Mutating a minibinder against a bacterial HTH hxlR-type protein

The target is a bacterial HTH hxlR-type domain-containing protein.

Target sequence: MPETIVQAEVCDDECPIKKTAEVIEGRWTTLVIRELLPGKKRFSEIQRALTGISPKVLTVRLRLLERRQLVTRTVFATVPPMTEYELTPLGRRLETVLEAMAEFGRQLPSDVGH

Starting binder sequence: SLLGLDLEEVEDLEQHVLDILAVLARAGASDERLRRVAREDIRMFYPEASDGQVERFAERIMRRLRQ

Predicted complex (target, then binder):
């Protein structure tokens, strides 16, 4: 990478790579983002797509994305109430980041001993 | 902490429920419906919680809604 990204000094909280890593770390967060790339989804639709995620974990991940202004939530006063989630324009820019991660990951060797 | 869980996680979940209840209240939902929605979400998040724990959590959320 060019020397303008990381210059061998400690990366603090304002480091762009660290800020991005904190958004995308963990298995569930990137999967939630990917699920929203095609368009807005109801909470139940996201949960069904991410087999094994609990409602608690999904809620916490979506709130992280919401606090970071990457996702918006709309609450509908139906019976029962329904929530819909959509990537913001900033959140949609994560598609390029995820594509780059996938390209690099395809080049990595398979884990031995799985 | 309530239910002996991570305080940051509990606050995130509580705020999530509060946001939903605020929308329902503005749409004219009764206190009975607001409590029912709160209890359903709490049971979904904490399926092992006792009825007493669910009621206490729901009442805490209702008090915050009124403030």
């Amino acid at each position: 990478m060019p020397e303008t990204i990381v210059q061998a000094e400690v990366c603090d909280d304002e480091c762009p790579i660290k800020k991005t890593a904190e958004v995308i770390e963990g298995r569930w967060t990137t999967l939630v983002i990917r699920e929203l790339l095609p368009g807005k989804k109801r909470f139940s639709e996201i949960q069904r797509a991410l087999t094994g995620i609990s409602p608690k974990v999904l809620t916490v991940r979506l709130r992280l994305l919401e606090r970071r202004q990457l996702v918006t939530r709309t609450v509908f006063a139906t019976v029962p109430p329904m929530t819909e989630y959509e990537l913001t324009p900033l959140g949609r820019r994560l598609e390029t980041v995820l594509e780059a991660m996938a390209e690099f990951g395809r080049q990595l060797p398979s884990d031995v001993g799985h | 902490s309530l239910l002996g869980l991570d305080l940051e996680e509990v606050e995130d979940l509580e705020q999530h429920v509060l946001d939903i209840l605020a929308v329902l209240a503005r749409a004219g939902a009764s206190d009975e419906r607001l409590r029912r929605v709160a209890r359903e979400d709490i049971r979904m998040f904490y399926p092992e919680a006792s009825d007493g724990q669910v009621e206490r959590f729901a009442e805490r959320i209702m008090r915050r809604l009124r403030q």

All the structures and outcomes here are computed predictions, and none has been tested in the lab.

1. What does F45V, in the binder's second helix, do to the starting design? Result: The predicted effect is strongly negative. The phenylalanine lies against the target's P55, K56 and T59, and with valine in its place the model cannot settle on a reliable complex. Valine is also hydrophobic, but it is much shorter, so the likely lesson is that this patch needs the reach and broad face of the ring. The starting design stays.

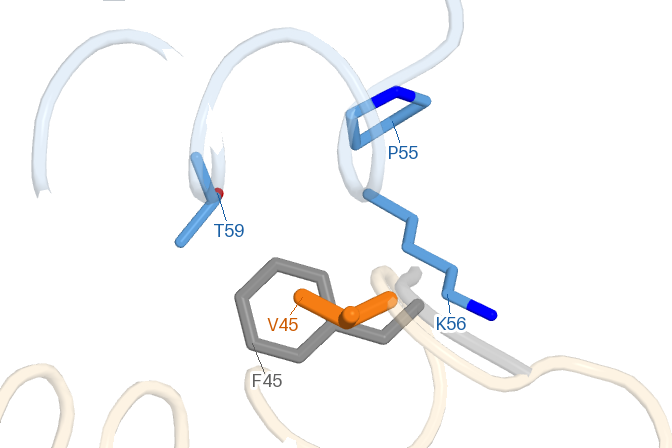
F45V beside the target's P55, K56 and T59, with the old side chain in gray, the new one in orange and target residues in blue. In every panel, a dashed line is a polar contact in that particular model; a bond that most other predictions lack is treated as absent in the text.

2. How does the neighboring mutation M44N fare? Result: It is predicted to be tolerated, with no clear change either way. Methionine rests on the target's P55, and asparagine does the same despite being shorter and polar. This position seems much less demanding than the binder's F45 next door. With nothing gained, M44 stays.

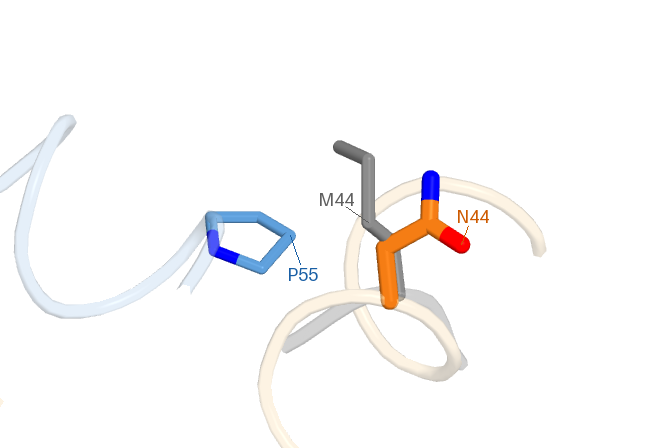
M44N and the target's P55.

3. What about L24V, toward the end of the binder's first helix? Result: This variant is predicted to bind more tightly. Leucine meets A77 and P81 in a target loop, and valine keeps the same partners, so the contacts alone do not explain the gain. Both target residues are small and nonpolar, and a more compact hydrophobic side chain may simply sit against them more comfortably. L24V is carried forward in what is now the best design so far.

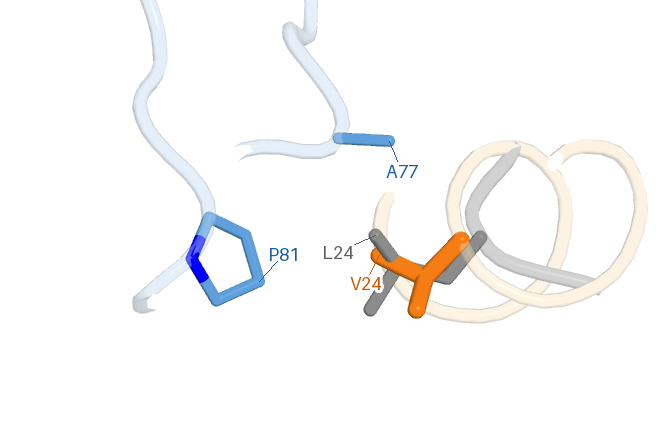
L24V with A77 and P81 of the target.

4. What happens with H16D, midway along the first helix? Result: Predicted affinity falls. Histidine touches the target's T59 and hydrogen bonds to its R73. Aspartate still touches T59, adds contact with R63, and forms both a salt bridge and a backbone hydrogen bond with R73. Elsewhere, the binder's D19 gains a salt bridge to the target's R63, while the binder's L13 loses touch with the target's V60. The new charge pairs look attractive, but a carboxylate pays a price for giving up its surrounding water, and that cost, together with the lost hydrophobic contact, may outweigh them. The mutation is dropped.

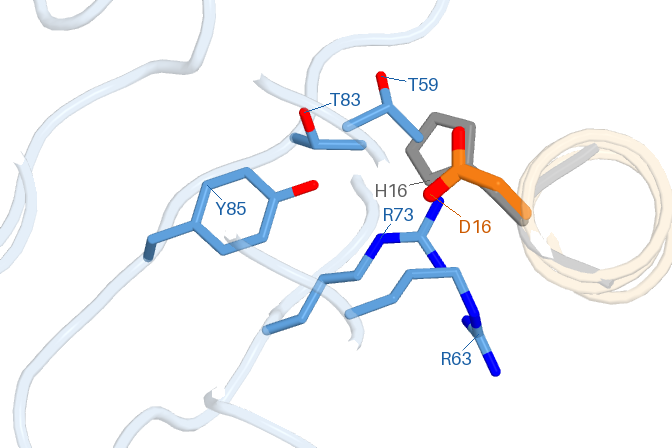
H16D among the target's T59, R63, R73, T83 and Y85.

5. One helical turn along, what is the effect of I20A? Result: It is predicted to be very damaging. Isoleucine nestles among the target's V75, P81 and T83, whereas alanine reaches only V75. The change also spreads along the helix. The binder's H16 makes more contact with the target's R63 and R73, but D19 loses its packing and salt bridge with R73, and L13 comes away from the target's V60. The isoleucine's bulk probably both fills a hydrophobic spot and holds the helix in position, so I20 is retained.

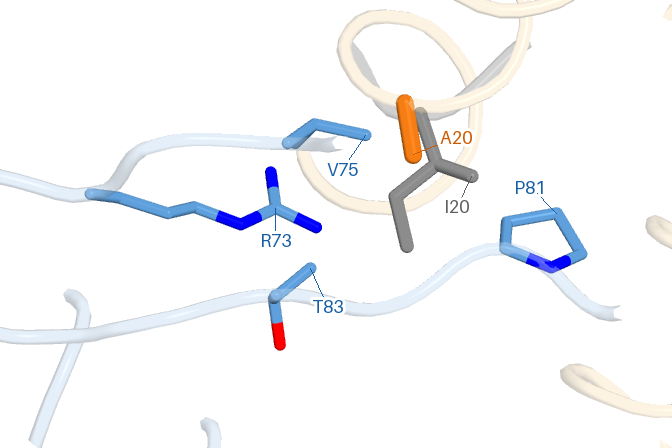
I20A with the target's R73, V75, P81 and T83.

6. How does D12Y, earlier in the same helix, compare with the best design so far? Result: The variant is predicted to bind more weakly. Aspartate forms salt bridges with the target's R63 and R67. Tyrosine spreads over more of the target, touching V60, R63, L64 and R67, but it has no negative charge to pair with the arginines. The binder's D19 picks up a salt bridge to R63, apparently without making up the difference. Charge seems to matter more here than surface covered, and D12 stays.

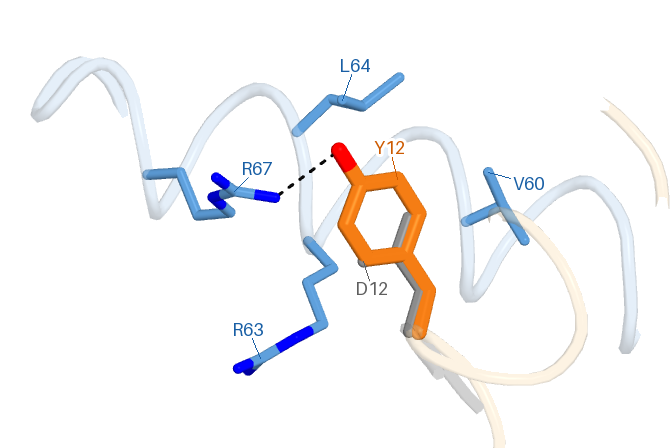
D12Y alongside V60, R63, L64 and R67 on the target.

7. What if L13K and H16F are made together in the first helix? Result: Predicted affinity falls sharply. Before the change, the binder's L13 sits against the target's K56, T59 and V60, and H16 touches T59 and hydrogen bonds to R73. Afterward, the model finds no convincing way to dock the binder. Lysine brings a positive charge to a hydrophobic contact beside the target's own K56, while phenylalanine adds bulk and cannot make histidine's hydrogen bond. Either or both could be responsible, and neither is kept.

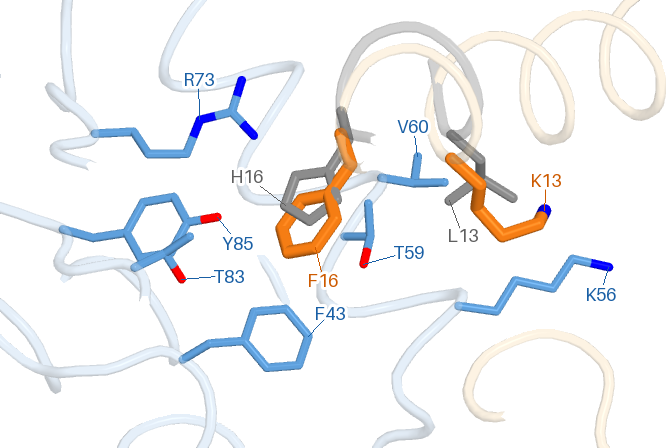
L13K and H16F near the target's K56, T59, V60 and R73.

8. And D19R in the first helix, combined with Y46E in the loop after the second? Result: The pair has a large negative predicted effect. In the best design so far, D19 packs and forms a salt bridge with the target's R73, and Y46 leans on the target's K56. The variant yields no dependable bound structure. Arginine at position 19 would turn an attraction into a likely repulsion. Glutamate at 46 could in principle pair with the lysine, but it gives up the ring that lay against it. The two effects cannot be separated here, and both mutations are discarded.

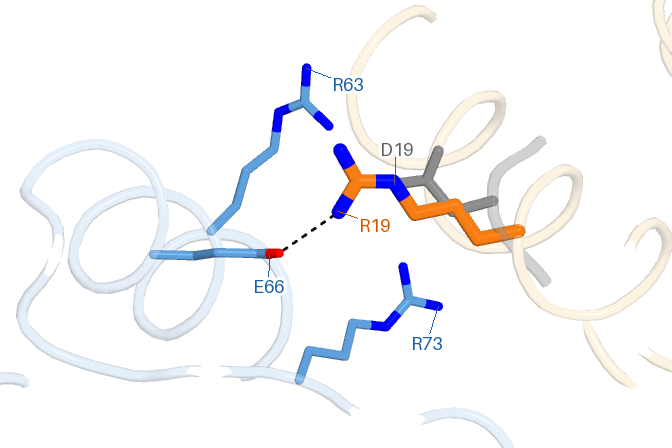
D19R with the target's R63, E66 and R73.

9. What comes of pairing H16M with V24N, both in the first helix? Result: This variant is predicted to bind far more weakly. Its placement on the target is too uncertain for new contacts to be read. Methionine cannot reproduce the hydrogen bond from H16 to the target's R73, and asparagine puts a polar amide where valine meets the target's nonpolar A77 and P81. That mismatch is a plausible cause, although the methionine may contribute too. The best design so far is unchanged.

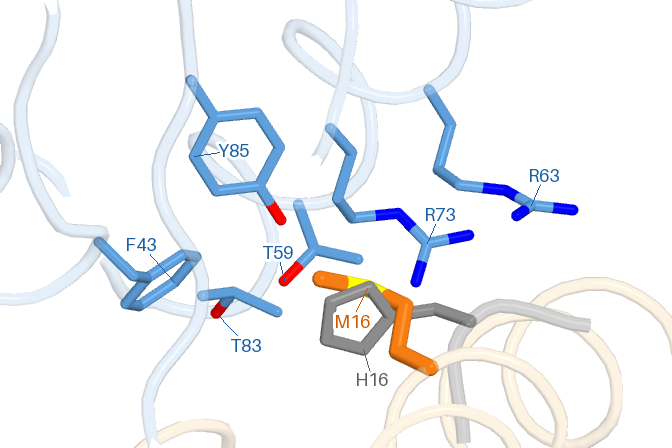
H16M surrounded by the target's T59, R63, R73, T83 and Y85.

10. What do H16V and R33Y, one in each of the first two helices, do together? Result: Predicted affinity rises. Valine keeps histidine's contact with the target's T59 while giving up the hydrogen bond to R73, so that bond is evidently dispensable in this setting. At binder position 33, arginine only grazes the target's V79, whereas tyrosine brushes lightly along T78, V79, P80 and P81. The binder's E9 also gains contact with the target's V60. A compact nonpolar residue may suit position 16, and a ring may suit the proline-rich loop, but neither mutation can be credited alone. Both are carried forward.

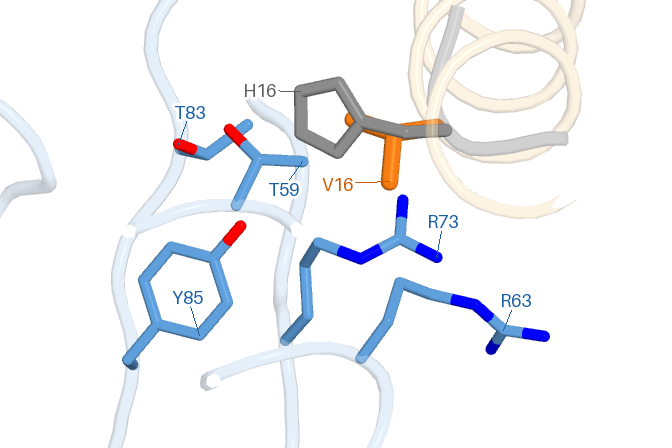
H16V with T59, R63, R73, T83 and Y85 of the target.

11. Building on that design, what does D41Y in the second helix do? Result: It is predicted to be advantageous. Aspartate has no lasting contact with the target, and tyrosine makes only a light one, with P81. Meanwhile, the binder's V16 comes to rest against the target's R73. Aromatic rings often pair well with proline, and removing a charge near this nonpolar loop may also help, though so faint a contact makes the explanation tentative. D41Y joins the best design so far.

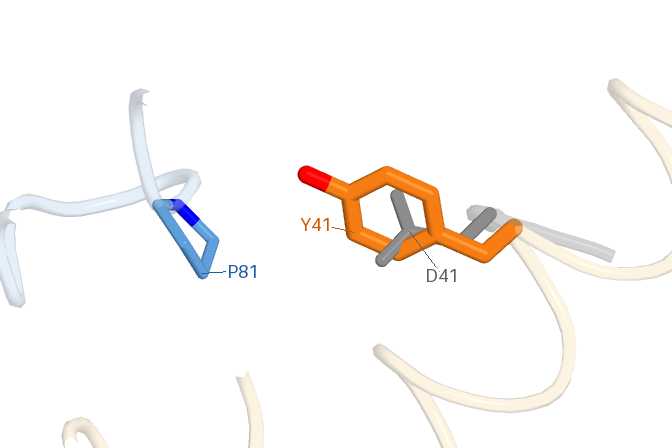
D41Y and the target's P81.

12. Back in the first helix, does Q15E make a difference? Result: Predicted affinity is essentially unchanged. Glutamine hardly reaches the target's R63, while glutamate forms a salt bridge with it. At the same time, the binder's E9 loses its contact with the target's V60. The gain and loss may cancel, or another acid may add little when R63 is already paired with the binder's D12. The mutation is not adopted.

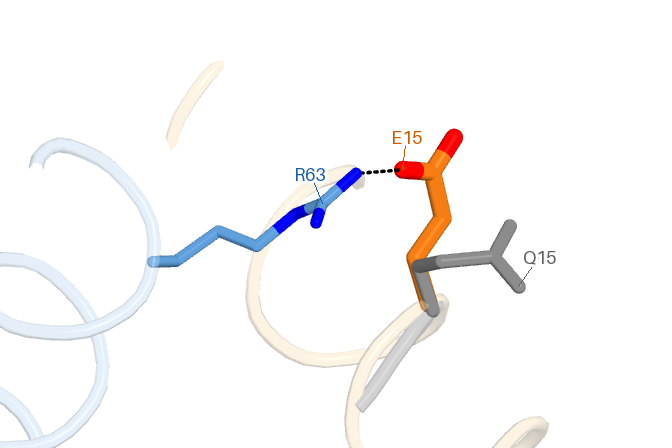
Q15E next to the target's R63.

13. How does the binder respond to D19M together with M44L? Result: The combination is predicted to be highly damaging. D19 pairs with the target's R73 and M44 touches its P55, but neither replacement keeps a stable contact. The binder shifts on the target, and its V16 loses R73 as well. Since position 44 accepted asparagine earlier, suspicion leans toward the lost salt bridge at 19. Leucine has a different shape from asparagine, however, and could share the blame. Both mutations are left behind.

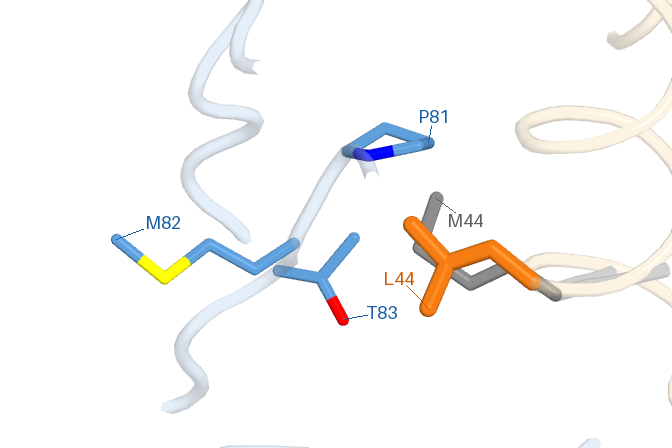
M44L near the target's P81, M82 and T83, with the old binder laid onto the new pose.

14. What is the effect of D12E, which lengthens a first-helix side chain by one carbon? Result: The predicted effect is neutral. Glutamate preserves aspartate's salt bridges to the target's R63 and R67, and adds some packing against R67. Alongside the tyrosine variant, this suggests that the negative charge is what counts, with the long, flexible arginines able to meet an acid of either length. The best design so far keeps D12.

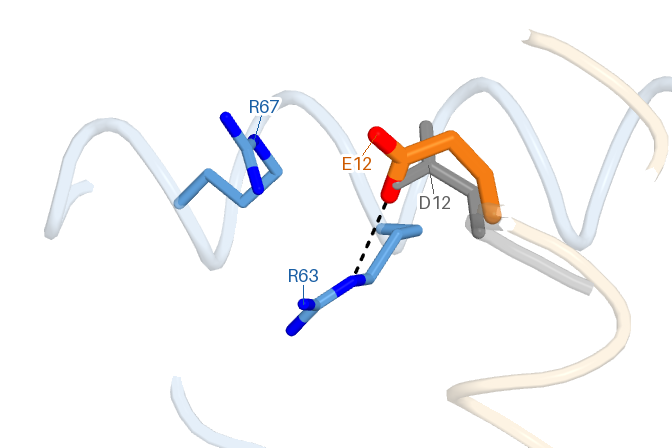
D12E with the target's R63 and R67.

15. What about the charge reversal E8R, near the start of the first helix? Result: It is predicted to be tolerated, leaving affinity about where it was. Glutamate only skims the target's R67, and arginine makes no persistent contact at all. The position appears to lie at the rim of the interface, where a side chain can point into water and its charge matters little. E8 remains.

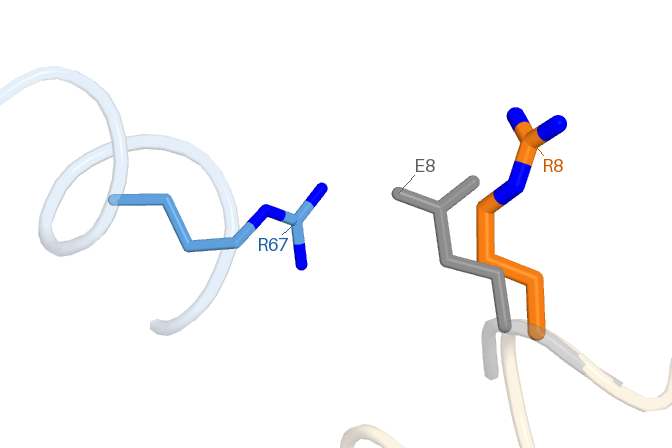
E8R and R67 of the target.

16. Returning to the second helix, how does F45I fare? Result: Predicted affinity drops steeply. Phenylalanine spans the target's P55, K56 and T59, but isoleucine holds on to K56 alone, and the binder's E9 loses the target's V60. Other contacts appear: the binder's L5 meets the target's K56, its Y41 hydrogen bonds to the backbone of the target's P81, and its M44 meets the target's F43. These are not enough to compensate. As with valine, a smaller, branched side chain seems unable to cover the patch that the flat ring does, so F45 stays.

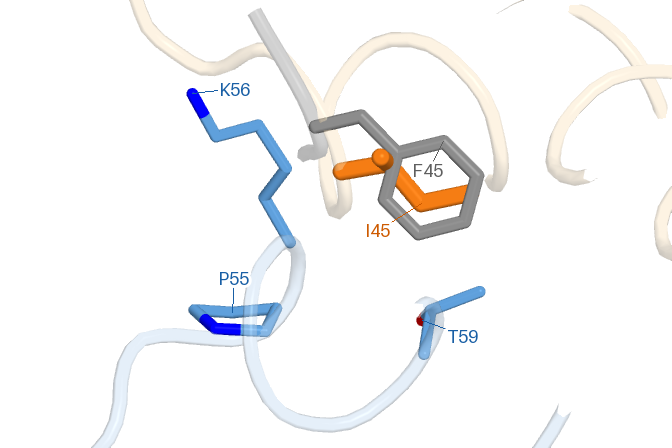
F45I beside the target's P55, K56 and T59.

17. What happens when E8N and V24K are combined, at opposite ends of the first helix? Result: The variant is predicted to bind much more weakly. E8 has only a glancing contact with the target's R67, while V24 sits against its A77 and P81. With both replaced, no trustworthy complex emerges. Because position 8 tolerated even a charge reversal, V24K is the likelier cause, placing a long, charged side chain against a nonpolar surface. It is not tested alone, so this remains an inference. Neither mutation is kept.

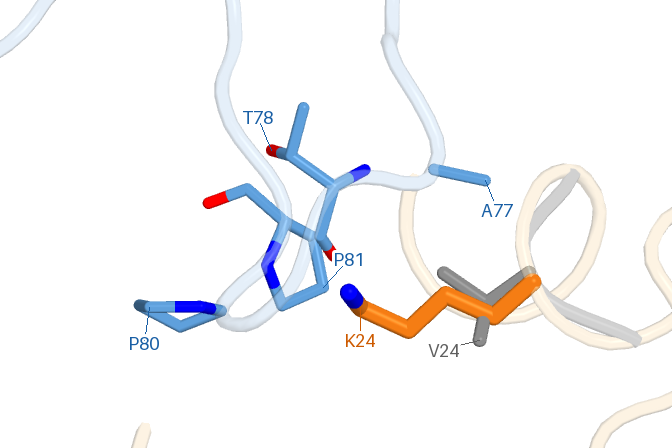
V24K with the target's A77, T78, P80 and P81, the variant laid onto the earlier design's pose.

The best design overall is the one from variant 11, carrying H16V, L24V, R33Y and D41Y. It is predicted to bind far more tightly than the starting design, and its interface is modelled with confidence.

Final binder sequence: SLLGLDLEEVEDLEQVVLDILAVVARAGASDEYLRRVAREYIRMFYPEASDGQVERFAERIMRRLRQ

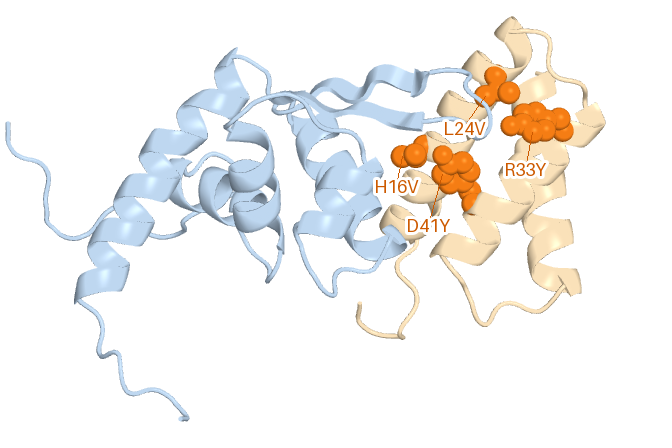
The whole final complex, with the target in pale blue, the binder in pale orange and the side chains that differ from the start as orange spheres.

So what does this target want from a binder? The predictions favor well-fitted hydrophobic side chains on two patches. At the target's P55, K56, T59 and V60, the binder's F45 needs its aromatic ring, with L13 packed nearby and E9, M44 and Y46 around the edge. At the target's V75, A77 and P81, they favor a substantial side chain at I20 and a compact one at V24, supported by V23 and V37. Tyrosine at binder position 41 is predicted to help beside that loop, while V16 and Y33 are favored only as a pair.

For the target's arginines, the predictions favor acids in particular places: aspartate or glutamate at binder position 12, facing R63 and R67, and probably aspartate at 19, facing R73. Extra salt bridges are no sure gain, since an acid is neutral at 15 and unfavorable at 16. Positions 8, 15 and 44 each accept at least some change. The predictions argue against shrinking F45 or I20 and against removing the charge at 12. Less directly, because the evidence comes from paired mutations, they also caution against losing the acid at 19 or putting polar or charged residues at 13 and 24.